# Changes to a nanobody against MsrA

The target was bacterial peptide methionine sulfoxide reductase MsrA.

Target sequence: MKKILFFFIFIFNTSIFAQDLEKAYFAGGCFWCMEESFEKFDGVIDVTSGYSGGSTANPTYEEVTYSDTGHFETIEVIYDKNLTNYNKLLDHFWKNIDPFDERGQFCDKGYSYRSVAFYKFKQEKKAIDKSIEQLEEKFNKKIVTYVRKFDKFYKAENYHQNYYKEKFLNYLRYKKACGREKVLNNIWKS

Starting nanobody, numbered sequentially along the chain like the target: QGQLVESGGGLVQPGGSLRLSCADAGDLLSLASVAWYRQAPGKERELVARIKRSGYINYADFVKGRFTISRDNAKSTLYLQMNSLKPEDTAMYYCARLDDSDGSERAYLYWGQGTRVTVSA

In silico complex, binder last:
């Protein structure tokens, strides 16, 4: 009599439950305002305020604001490519800046407050260039937003993160006094 | 390598309530963007609610005040309180966590295995 030994081979199927996300970088003046606007955008997973575009490593807010670091106040936008895409983020970016302000953005003047569309990939640069052509035709004015290849992002000091939420009353006072929303409505009202 | 483990799903009548839990053995939920997603049979995954690292909370439009996302940092647990459940809420519910480690050019959204919610008349 052959005894059939029944071996249950339990194949442990480990499924990979990870999804790659994508990062985009924009400078639109005060990163408190930019963080708020992108935090609410569908498909955005997280937004971080920081510095990019300059040469100084690990810069402080004071250095970026008051010294010649070459950096801009920048947001890092982590997004889900299944829910949104770079073109939609870029359209949102334009609608949240004054693309004709060559001195800063709204009440904030200085190089570090200038608007910048950063690109990591050729397709992002093509999207930016095309959007600029369309906007210049629409407004019959030159777009002065910088177009820069992304290199490195430096996270800003913790107290800058989520400022619109953590320092809500101070933020509202700043935002009202700055007139950002009024200017945006005048530019983009349609 | 924390693993996300959802629990609290089950069968419920329309108008009923369930509380979903998501435990993170790696204790990473307290420092991350965390979310509940759902996937109904034959449909694409959709966001239900997210708590971002900032503490900002997103709800999908279909939630309309029926669900509440919350996080207990001491227990490293994410919750979804689901009230006024409807048949169209029938789905697999997944916990998700952002991993954006320092020194990485890439970020990842990690998923649990899911817990089933069935709302039947």
């Amino acid at each position: 009599m052959k005894k059939i030994l029944f071996f249950f081979i339990f194949i442990f199927n480990t499924s990979i439950f990870a999804q790659d996300l994508e990062k985009a970088y924009f400078a639109g003046g005060c990163f408190w305002c930019m963080e708020e606007s992108f935090e609410k955008f569908d498909g955005v997973i997280d937004v971080t305020s920081g510095y990019s575009g300059g040469s100084t490593a690990n810069p402080t807010y004071e250095e970026v604001t008051y010294s010649d670091t070459g950096h801009f106040e920048t947001i890092e936008v982590i997004y889900d490519k299944n829910l949104t895409n770079y073109n939609k983020l870029l359209d949102h970016f334009w609608k949240n800046i004054d693309p004709f302000d060559e001195r800063g953005q709204f009440c904030d003047k200085g190089y570090s407050y200038r608007s910048v569309a950063f690109y990591k990939f050729k397709q992002e640069k093509k999207a930016i260039d095309k959007s600029i052509e369309q906007l210049e035709e629409k407004f019959n004015k030159k777009i002065v937003t910088y177009v820069r290849k992304f290199d490195k992002f430096y996270k800003a000091e913790n107290y800058h993160q989520n400022y619109y939420k953590e320092k809500f009353l101070n933020y509202l006072r700043y935002k009202k006094a700055c007139g950002r929303e009024k200017v945006l409505n005048n530019i983009w009202k349609s | 390598q924390g693993q996300l483990v959802e629990s609290g799903g089950g069968l419920v009548q329309p108008g009923g309530s369930l509380r979903l839990s998501c435990a993170d053995a790696g204790d990473l939920l307290s420092l991350a963007s965390v979310a509940w997603y759902r996937q109904a049979p034959g449909k694409e995954r959709e966001l239900v609610a997210r708590i971002k690292r900032s503490g900002y909370i997103n709800y999908a439009d279909f939630v309309k005040g029926r669900f509440t996302i919350s996080r207990d940092n001491a227990k490293s647990t994410l919750y979804l309180q689901m009230n006024s459940l409807k048949p169209e809420d029938t789905a697999m519910y997944y916990c998700a966590r952002l991993d954006d480690s320092d020194g990485s050019e890439r970020a990842y959204l990690y998923w649990g295995q899911g817990t089933r919610v069935t709302v039947s008349a």

Every binding outcome below was computed from the interface of a predicted structure, so neither structures nor outcomes were measured.

## CDR2 and CDR3

The binder change Gly55Val, in CDR2, ranked far lower than the starting design, which remained the parent. Gly55 had only grazed target Lys165, and the valine variant could not be placed reliably on the target. The loop may have needed glycine's small size or backbone freedom, though no contact showed this.

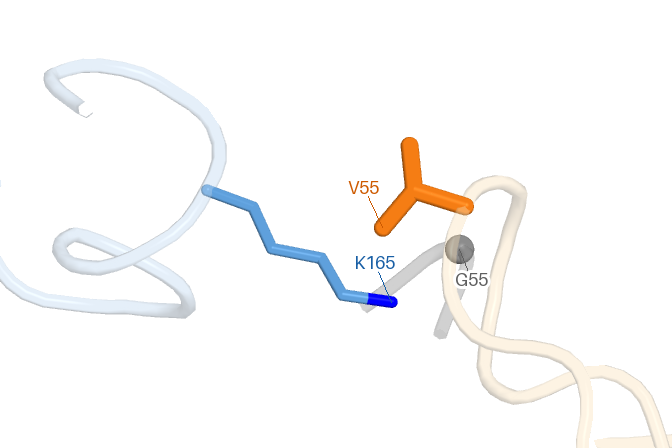
Gly55Val beside target Lys165, with the old side chain gray, the new one orange and target residues blue. Throughout, dashed lines are the polar contacts of just the one model drawn; the text follows the consensus of the predictions, so the two can differ.

Leu98Arg, in CDR3, was predicted to be very harmful. Leu98 had rested against target Ile45, Asp46 and Ile78, whereas arginine gave no dependable binding pose. Burying a long, charged side chain between two isoleucines probably cost more than the nearby aspartate could repay.

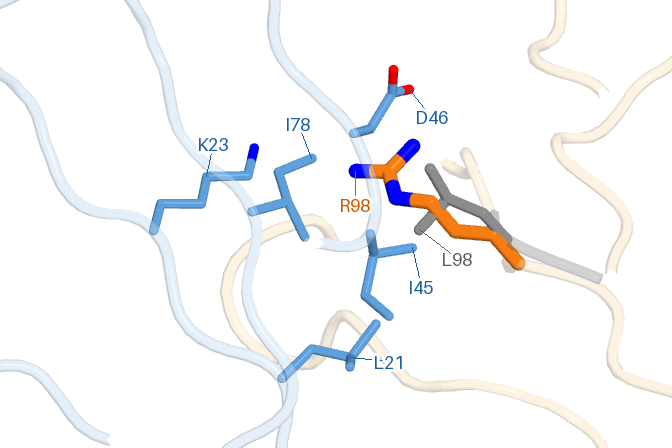
Leu98Arg with target Leu21, Lys23, Ile45, Asp46 and Ile78.

The CDR3 change Glu105Val was predicted to be harmless but no improvement, so the parent stayed. Glutamate and valine each only brushed target Lys23, which suggested that the charge here contributed little.

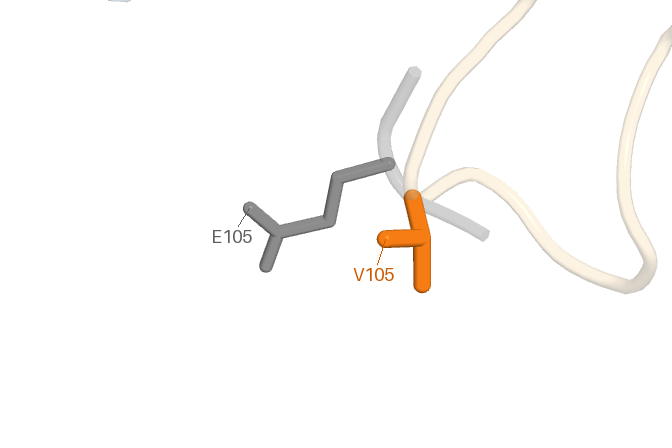
Glu105Val, with no target residue near enough to draw.

A variant combining Ala107Ile, Leu109Trp and Tyr110Ala in CDR3 ranked far lower. In the parent, binder Ala107 and Leu109 had made backbone hydrogen bonds with target Leu21 and Gln19, respectively, and both lay against target Leu21. Ala107 also touched target Ile78, and binder Tyr110 met target Ala18. The variant's placement was uncertain. Two larger side chains may have crowded this stretch, but their effects could not be separated from the loss of tyrosine.

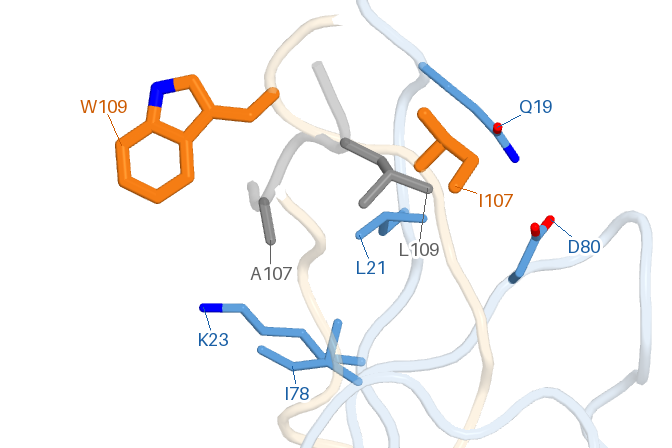
Leu109Trp and Ala107Ile laid onto the parent's pose, with target Gln19, Leu21 and Ile78.

Together, Leu29Phe in CDR1, Lys52Ala in CDR2 and Leu109Phe in CDR3 were expected to help, and this variant became the parent. Binder position 29 had no consistent target contact with either side chain. Lys52 had hydrogen-bonded to the backbone of target Glu39 and Val44, while alanine simply rested on Glu39. Phe109 lacked leucine's backbone bond to target Gln19 but spread its packing from target Leu21 to Gln19 and Ile45.

Elsewhere, binder Arg50 gained a hydrogen bond to the target Glu39 backbone, and binder Ser33 gained one to target Asp46. Binder Ala107 lost its backbone bond, and Tyr108 and Tyr110 lost packing. The broader hydrophobic contact of the ring was a plausible benefit, although this variant alone could not assign credit.

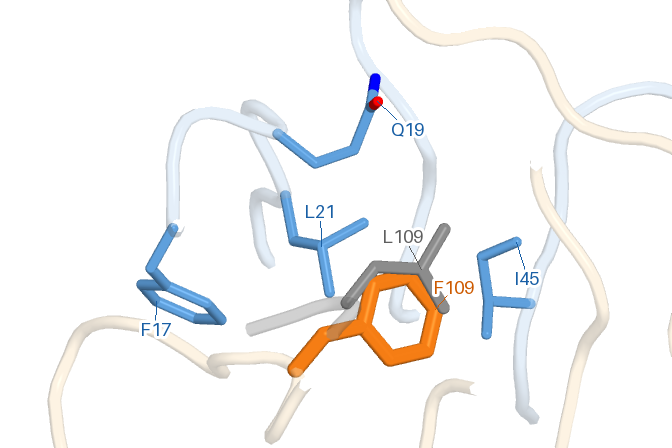
Leu109Phe with target Phe17, Gln19, Leu21 and Ile45.

Tyr56Ile in CDR2, with Asp100Ser and Phe109Leu in CDR3, was expected to hurt badly. Tyr56 had lain against target Glu39 and Lys40, Asp100 had formed a salt bridge with target Lys23, and Phe109 had covered target Leu21 and Ile45. No trustworthy pose emerged, perhaps because several supports were weakened at once.

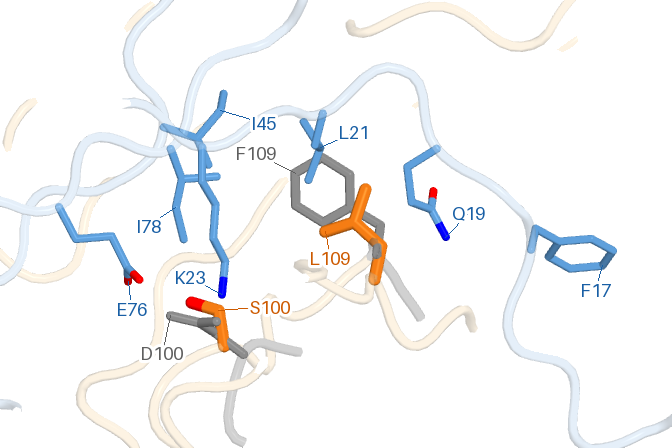
Phe109Leu and Asp100Ser with target Leu21, Lys23, Ile45, Glu76 and Ile78.

The adjacent CDR2 changes Arg53Tyr, Ser54Arg and Gly55Ala together ranked far below the parent. Arg53 had made a salt bridge with target Asp46 and hydrogen bonds to target Thr48 and the Val47 backbone. Ser54 had hydrogen-bonded to target Glu39 and touched target Asn162. The variant could not be positioned with confidence. Lost polar bonds, added bulk and a less flexible loop were all possible causes.

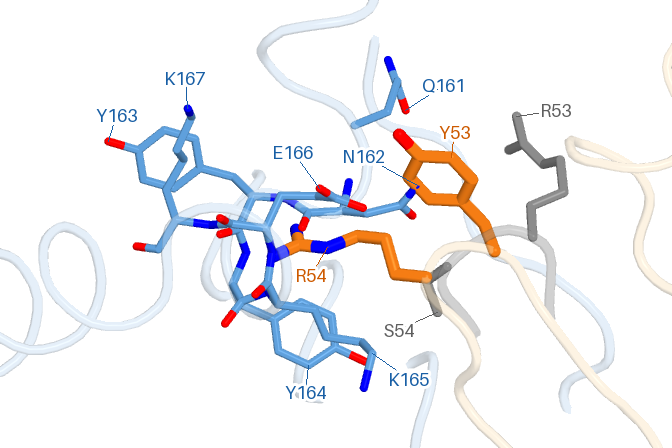
Ser54Arg and Arg53Tyr laid onto the parent's pose, beside target Gln161 through Lys167.

On its own, the CDR3 reversion Phe109Leu was predicted to be very harmful. Leucine kept the contact with target Leu21 but no longer packed against target Gln19 or Ile45, and binder Ser33 lost its hold on target Asp46. This isolated the value of phenylalanine in this parent, probably because its ring spanned a hydrophobic patch too wide for leucine.

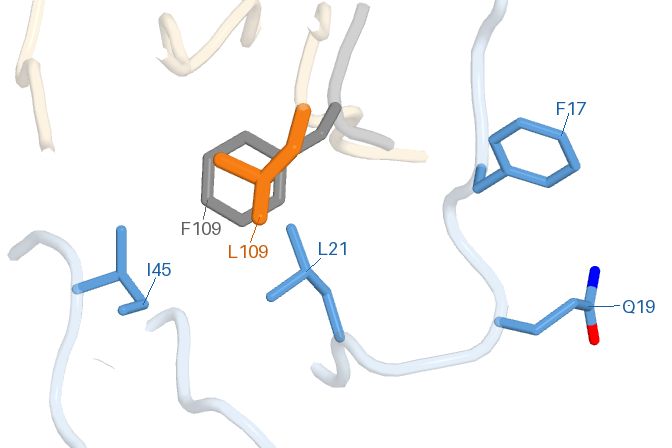
Phe109Leu with target Phe17, Gln19, Leu21 and Ile45.

Combining Tyr56Val in CDR2 with Arg106Lys and Phe109Leu in CDR3 gave a variant that ranked far lower. Val56 still touched target Glu39 but exchanged target Lys40 for Tyr164 and Lys165. Binder position 106 stayed at the fringe, near target Lys23, and Leu109 again missed target Ile45. The reversion could have accounted for the drop, leaving the other two changes unresolved.

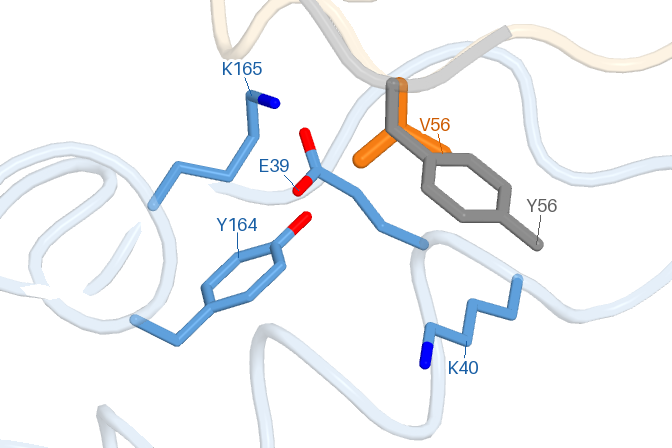
Tyr56Val with target Glu39, Lys40, Tyr164 and Lys165.

## CDR1 and the surface around target Ile45

Val34Ala, in CDR1, ranked higher and was carried into the parent. Neither side chain made a lasting contact with the target, so the contacts did not explain the gain. A smaller residue may have let the neighboring loops settle differently.

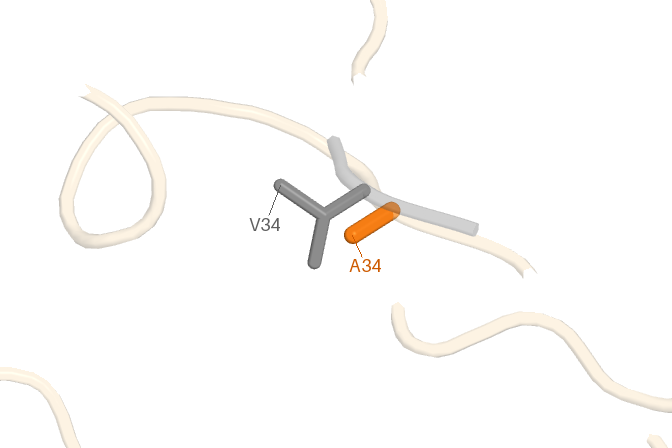
Val34Ala, with no target residue within drawing distance.

Next door in CDR1, Ser33Glu was expected to hurt severely. Serine had fitted closely against target Ile45 and Asp46, hydrogen-bonding to the backbone of the first and the side chain of the second. With glutamate, the complex had no reliable arrangement. The longer side chain probably lacked room and would have brought negative charge up to target Asp46.

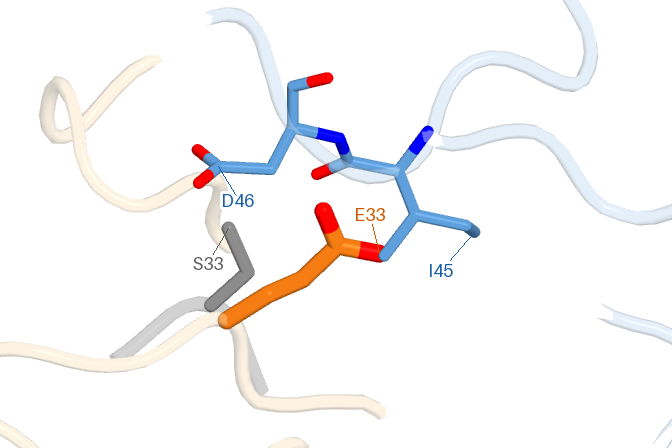
Ser33Glu laid onto the parent's pose, with target Ile45 and Asp46.

Phe109Tyr, in CDR3, ranked lower than the parent. Tyrosine still covered target Leu21 and Ile45 and touched target Gln19, but the backbone hydrogen bond that Phe109 made to Gln19 in this parent was gone. Binder Tyr108 also lost contact with that glutamine. The added hydroxyl may have suited the hydrophobic patch poorly and shifted the loop.

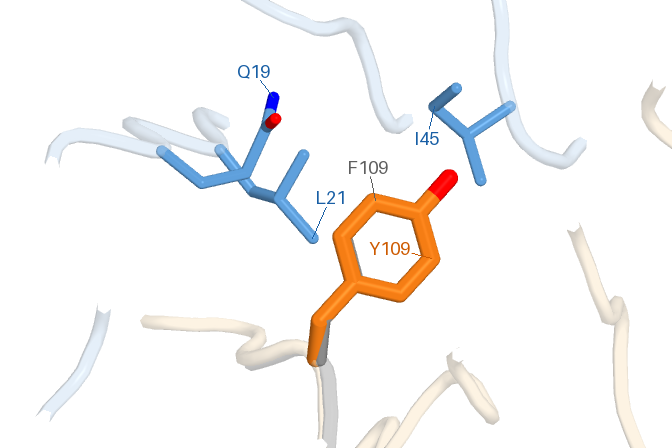
Phe109Tyr with target Gln19, Leu21 and Ile45.

In CDR2, Arg50Phe was predicted to be strongly harmful. Arginine had hydrogen-bonded to the backbone of target Glu39, Val44 and Ile45, whereas phenylalanine only skimmed those residues. Exposed backbone carbonyls pair with hydrogen-bond donors, and the ring's lack of one was the likely problem.

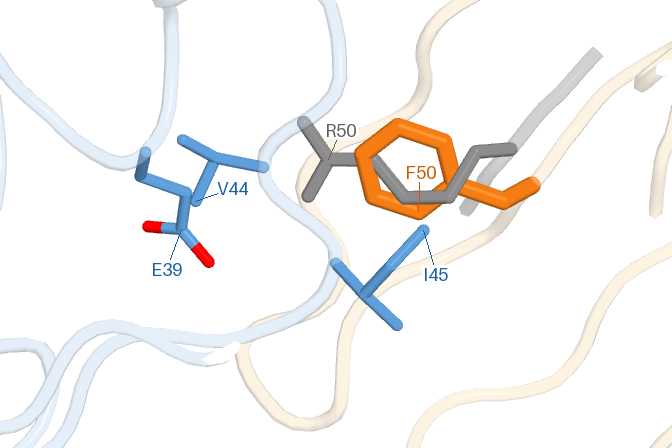
Arg50Phe with target Glu39, Val44 and Ile45.

A variant carrying Ser54Tyr and Asn58His in CDR2 and Phe109Lys in CDR3 ranked far lower. Ser54 had bonded to target Glu39, Asn58 had scarcely reached the target, and Phe109 had sat on target Leu21 and Ile45. No convincing pose was found. A charge on that hydrophobic patch and a bulky ring in place of serine were both plausible causes, but neither was isolated.

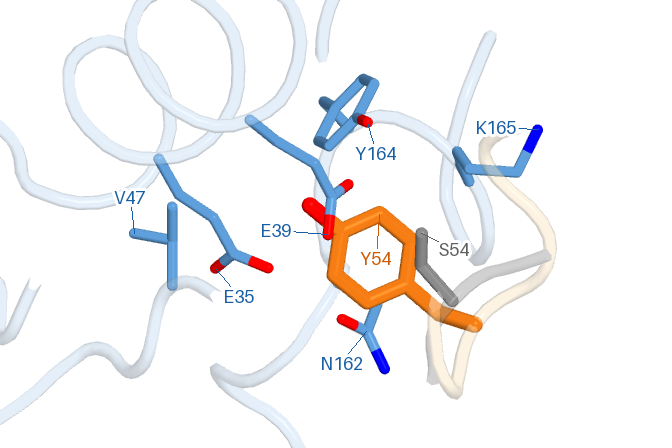
Ser54Tyr laid onto the parent's pose, with target Glu39, Asn162, Tyr164 and Lys165.

## The CDR3 tip and the CDR2 edge

Asp102Pro, in CDR3, was predicted to be helpful and joined the parent. Aspartate had made no persistent contact, while proline nestled against target Thr48, Phe153 and Lys155. The backbone of binder Gly103 also gained a hydrogen bond to target Glu76, although binder Arg50 and Tyr108 lost their packing against target Ile45 and Gln19, respectively. Proline probably supplied a nonpolar surface while holding the loop in a shape that reached this patch.

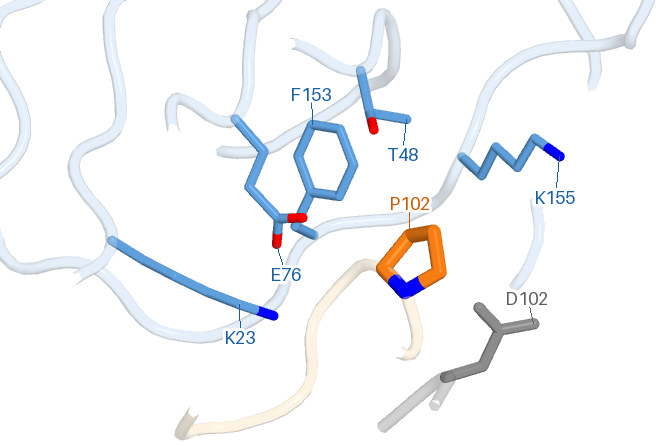
Asp102Pro, with the old binder laid onto the new pose, near target Thr48, Glu76, Phe153 and Lys155.

Made together in CDR3, Leu98Lys, Gly103Ile and Glu105Ser were expected to hurt greatly. Leu98 had packed against target Ile45, Asp46 and Ile78, Gly103 had bonded to target Glu76, and Glu105 had been peripheral. The variant had no well-defined position on the target. The result echoed the earlier positive charge at binder position 98, though replacing the glycine could also have distorted the loop.

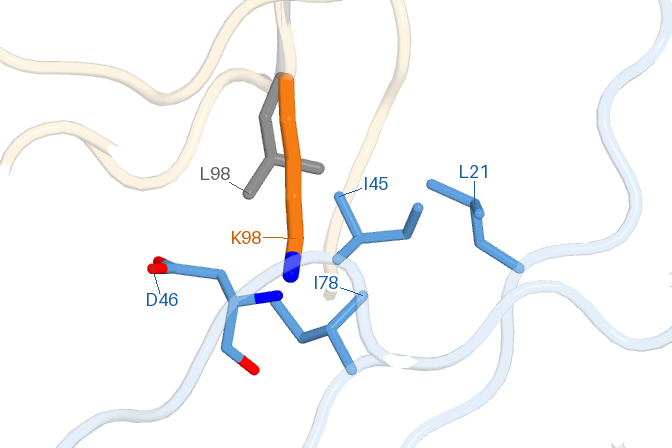
Leu98Lys laid onto the parent's pose, with target Leu21, Ile45, Asp46 and Ile78.

Asp100Ser alone, in CDR3, ranked about level with the parent and was not kept. Aspartate had formed a salt bridge with target Lys23 and touched target Ile78, but it also sat near the like charge of target Glu76. Serine hydrogen-bonded to the same lysine, and binder Ala107 gained contact with target Leu21. Relief of the repulsion may have offset the lost salt bridge.

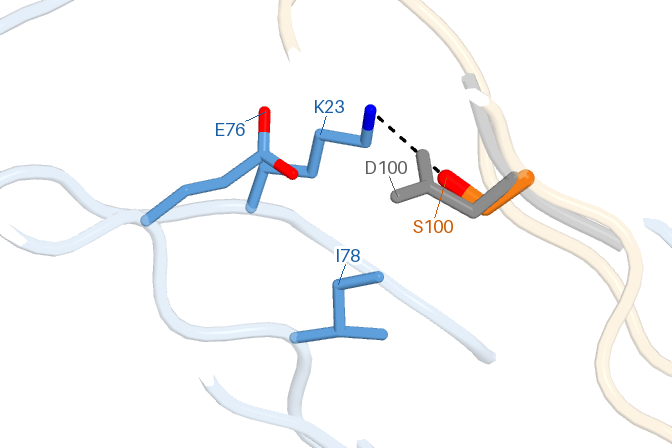
Asp100Ser with target Lys23, Glu76 and Ile78.

The CDR2 change Asn58Asp was predicted to be very harmful. Asparagine had made only glancing contact with target Glu39, Lys40 and Asp42, while aspartate put a negative charge close to Asp42. Since the two side chains are nearly the same shape, repulsion was the likeliest explanation.

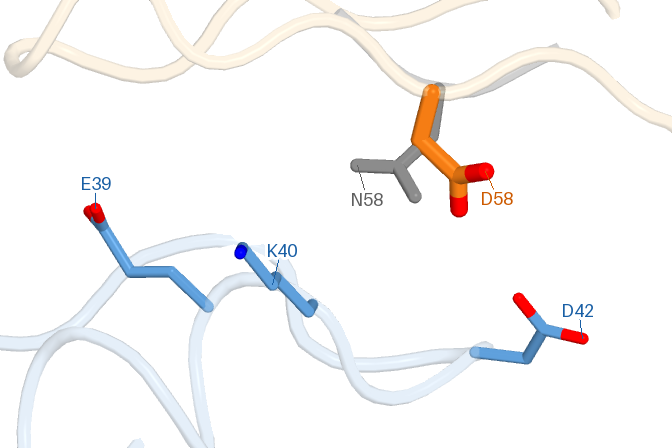
Asn58Asp with target Glu39, Lys40 and Asp42.

## The whole interface

The best design carried Leu29Phe, Val34Ala, Lys52Ala, Asp102Pro and Leu109Phe. It ranked far higher than the starting nanobody, and its interface was predicted with confidence.

Final sequence: QGQLVESGGGLVQPGGSLRLSCADAGDLFSLASAAWYRQAPGKERELVARIARSGYINYADFVKGRFTISRDNAKSTLYLQMNSLKPEDTAMYYCARLDDSPGSERAYFYWGQGTRVTVSA

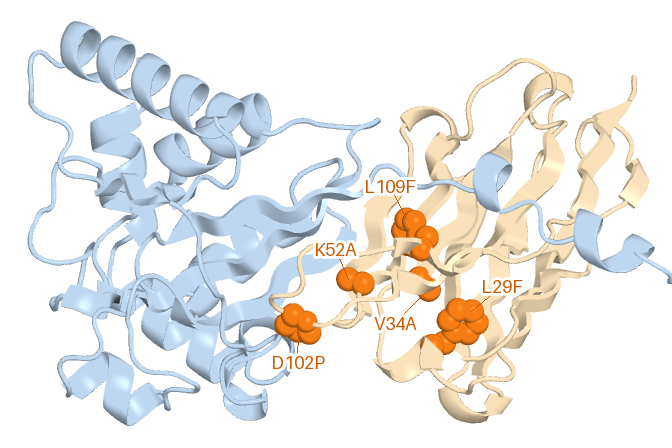
The final complex, with the target pale blue, the binder pale orange and side chains that differ from the start as orange spheres.

The predictions favored a binder that covered target Leu21, Ile45 and Ile78 with hydrophobic side chains: leucine at binder position 98 and phenylalanine at 109, where both leucine and tyrosine ranked lower. Proline at 102 extended the interface to target Thr48, Phe153 and Lys155. Alanine at 34 was also favored, without a steady contact of its own.

Beside this hydrophobic center, the predictions favored hydrogen-bond donors, with a small serine at binder position 33 for target Ile45 and Asp46, and arginine at 50 for the target backbone. Binder Arg53 paired with target Asp46, and Ser54 and Tyr56 met target Glu39, although these three were changed only in combinations. Binder position 100 tolerated serine, and 105 tolerated valine.

The changes predicted to be worth avoiding were positive charge at binder position 98, negative charge at 33 or 58 near the target's aspartates, a nonpolar ring at 50, and a branched side chain such as valine in place of Gly55.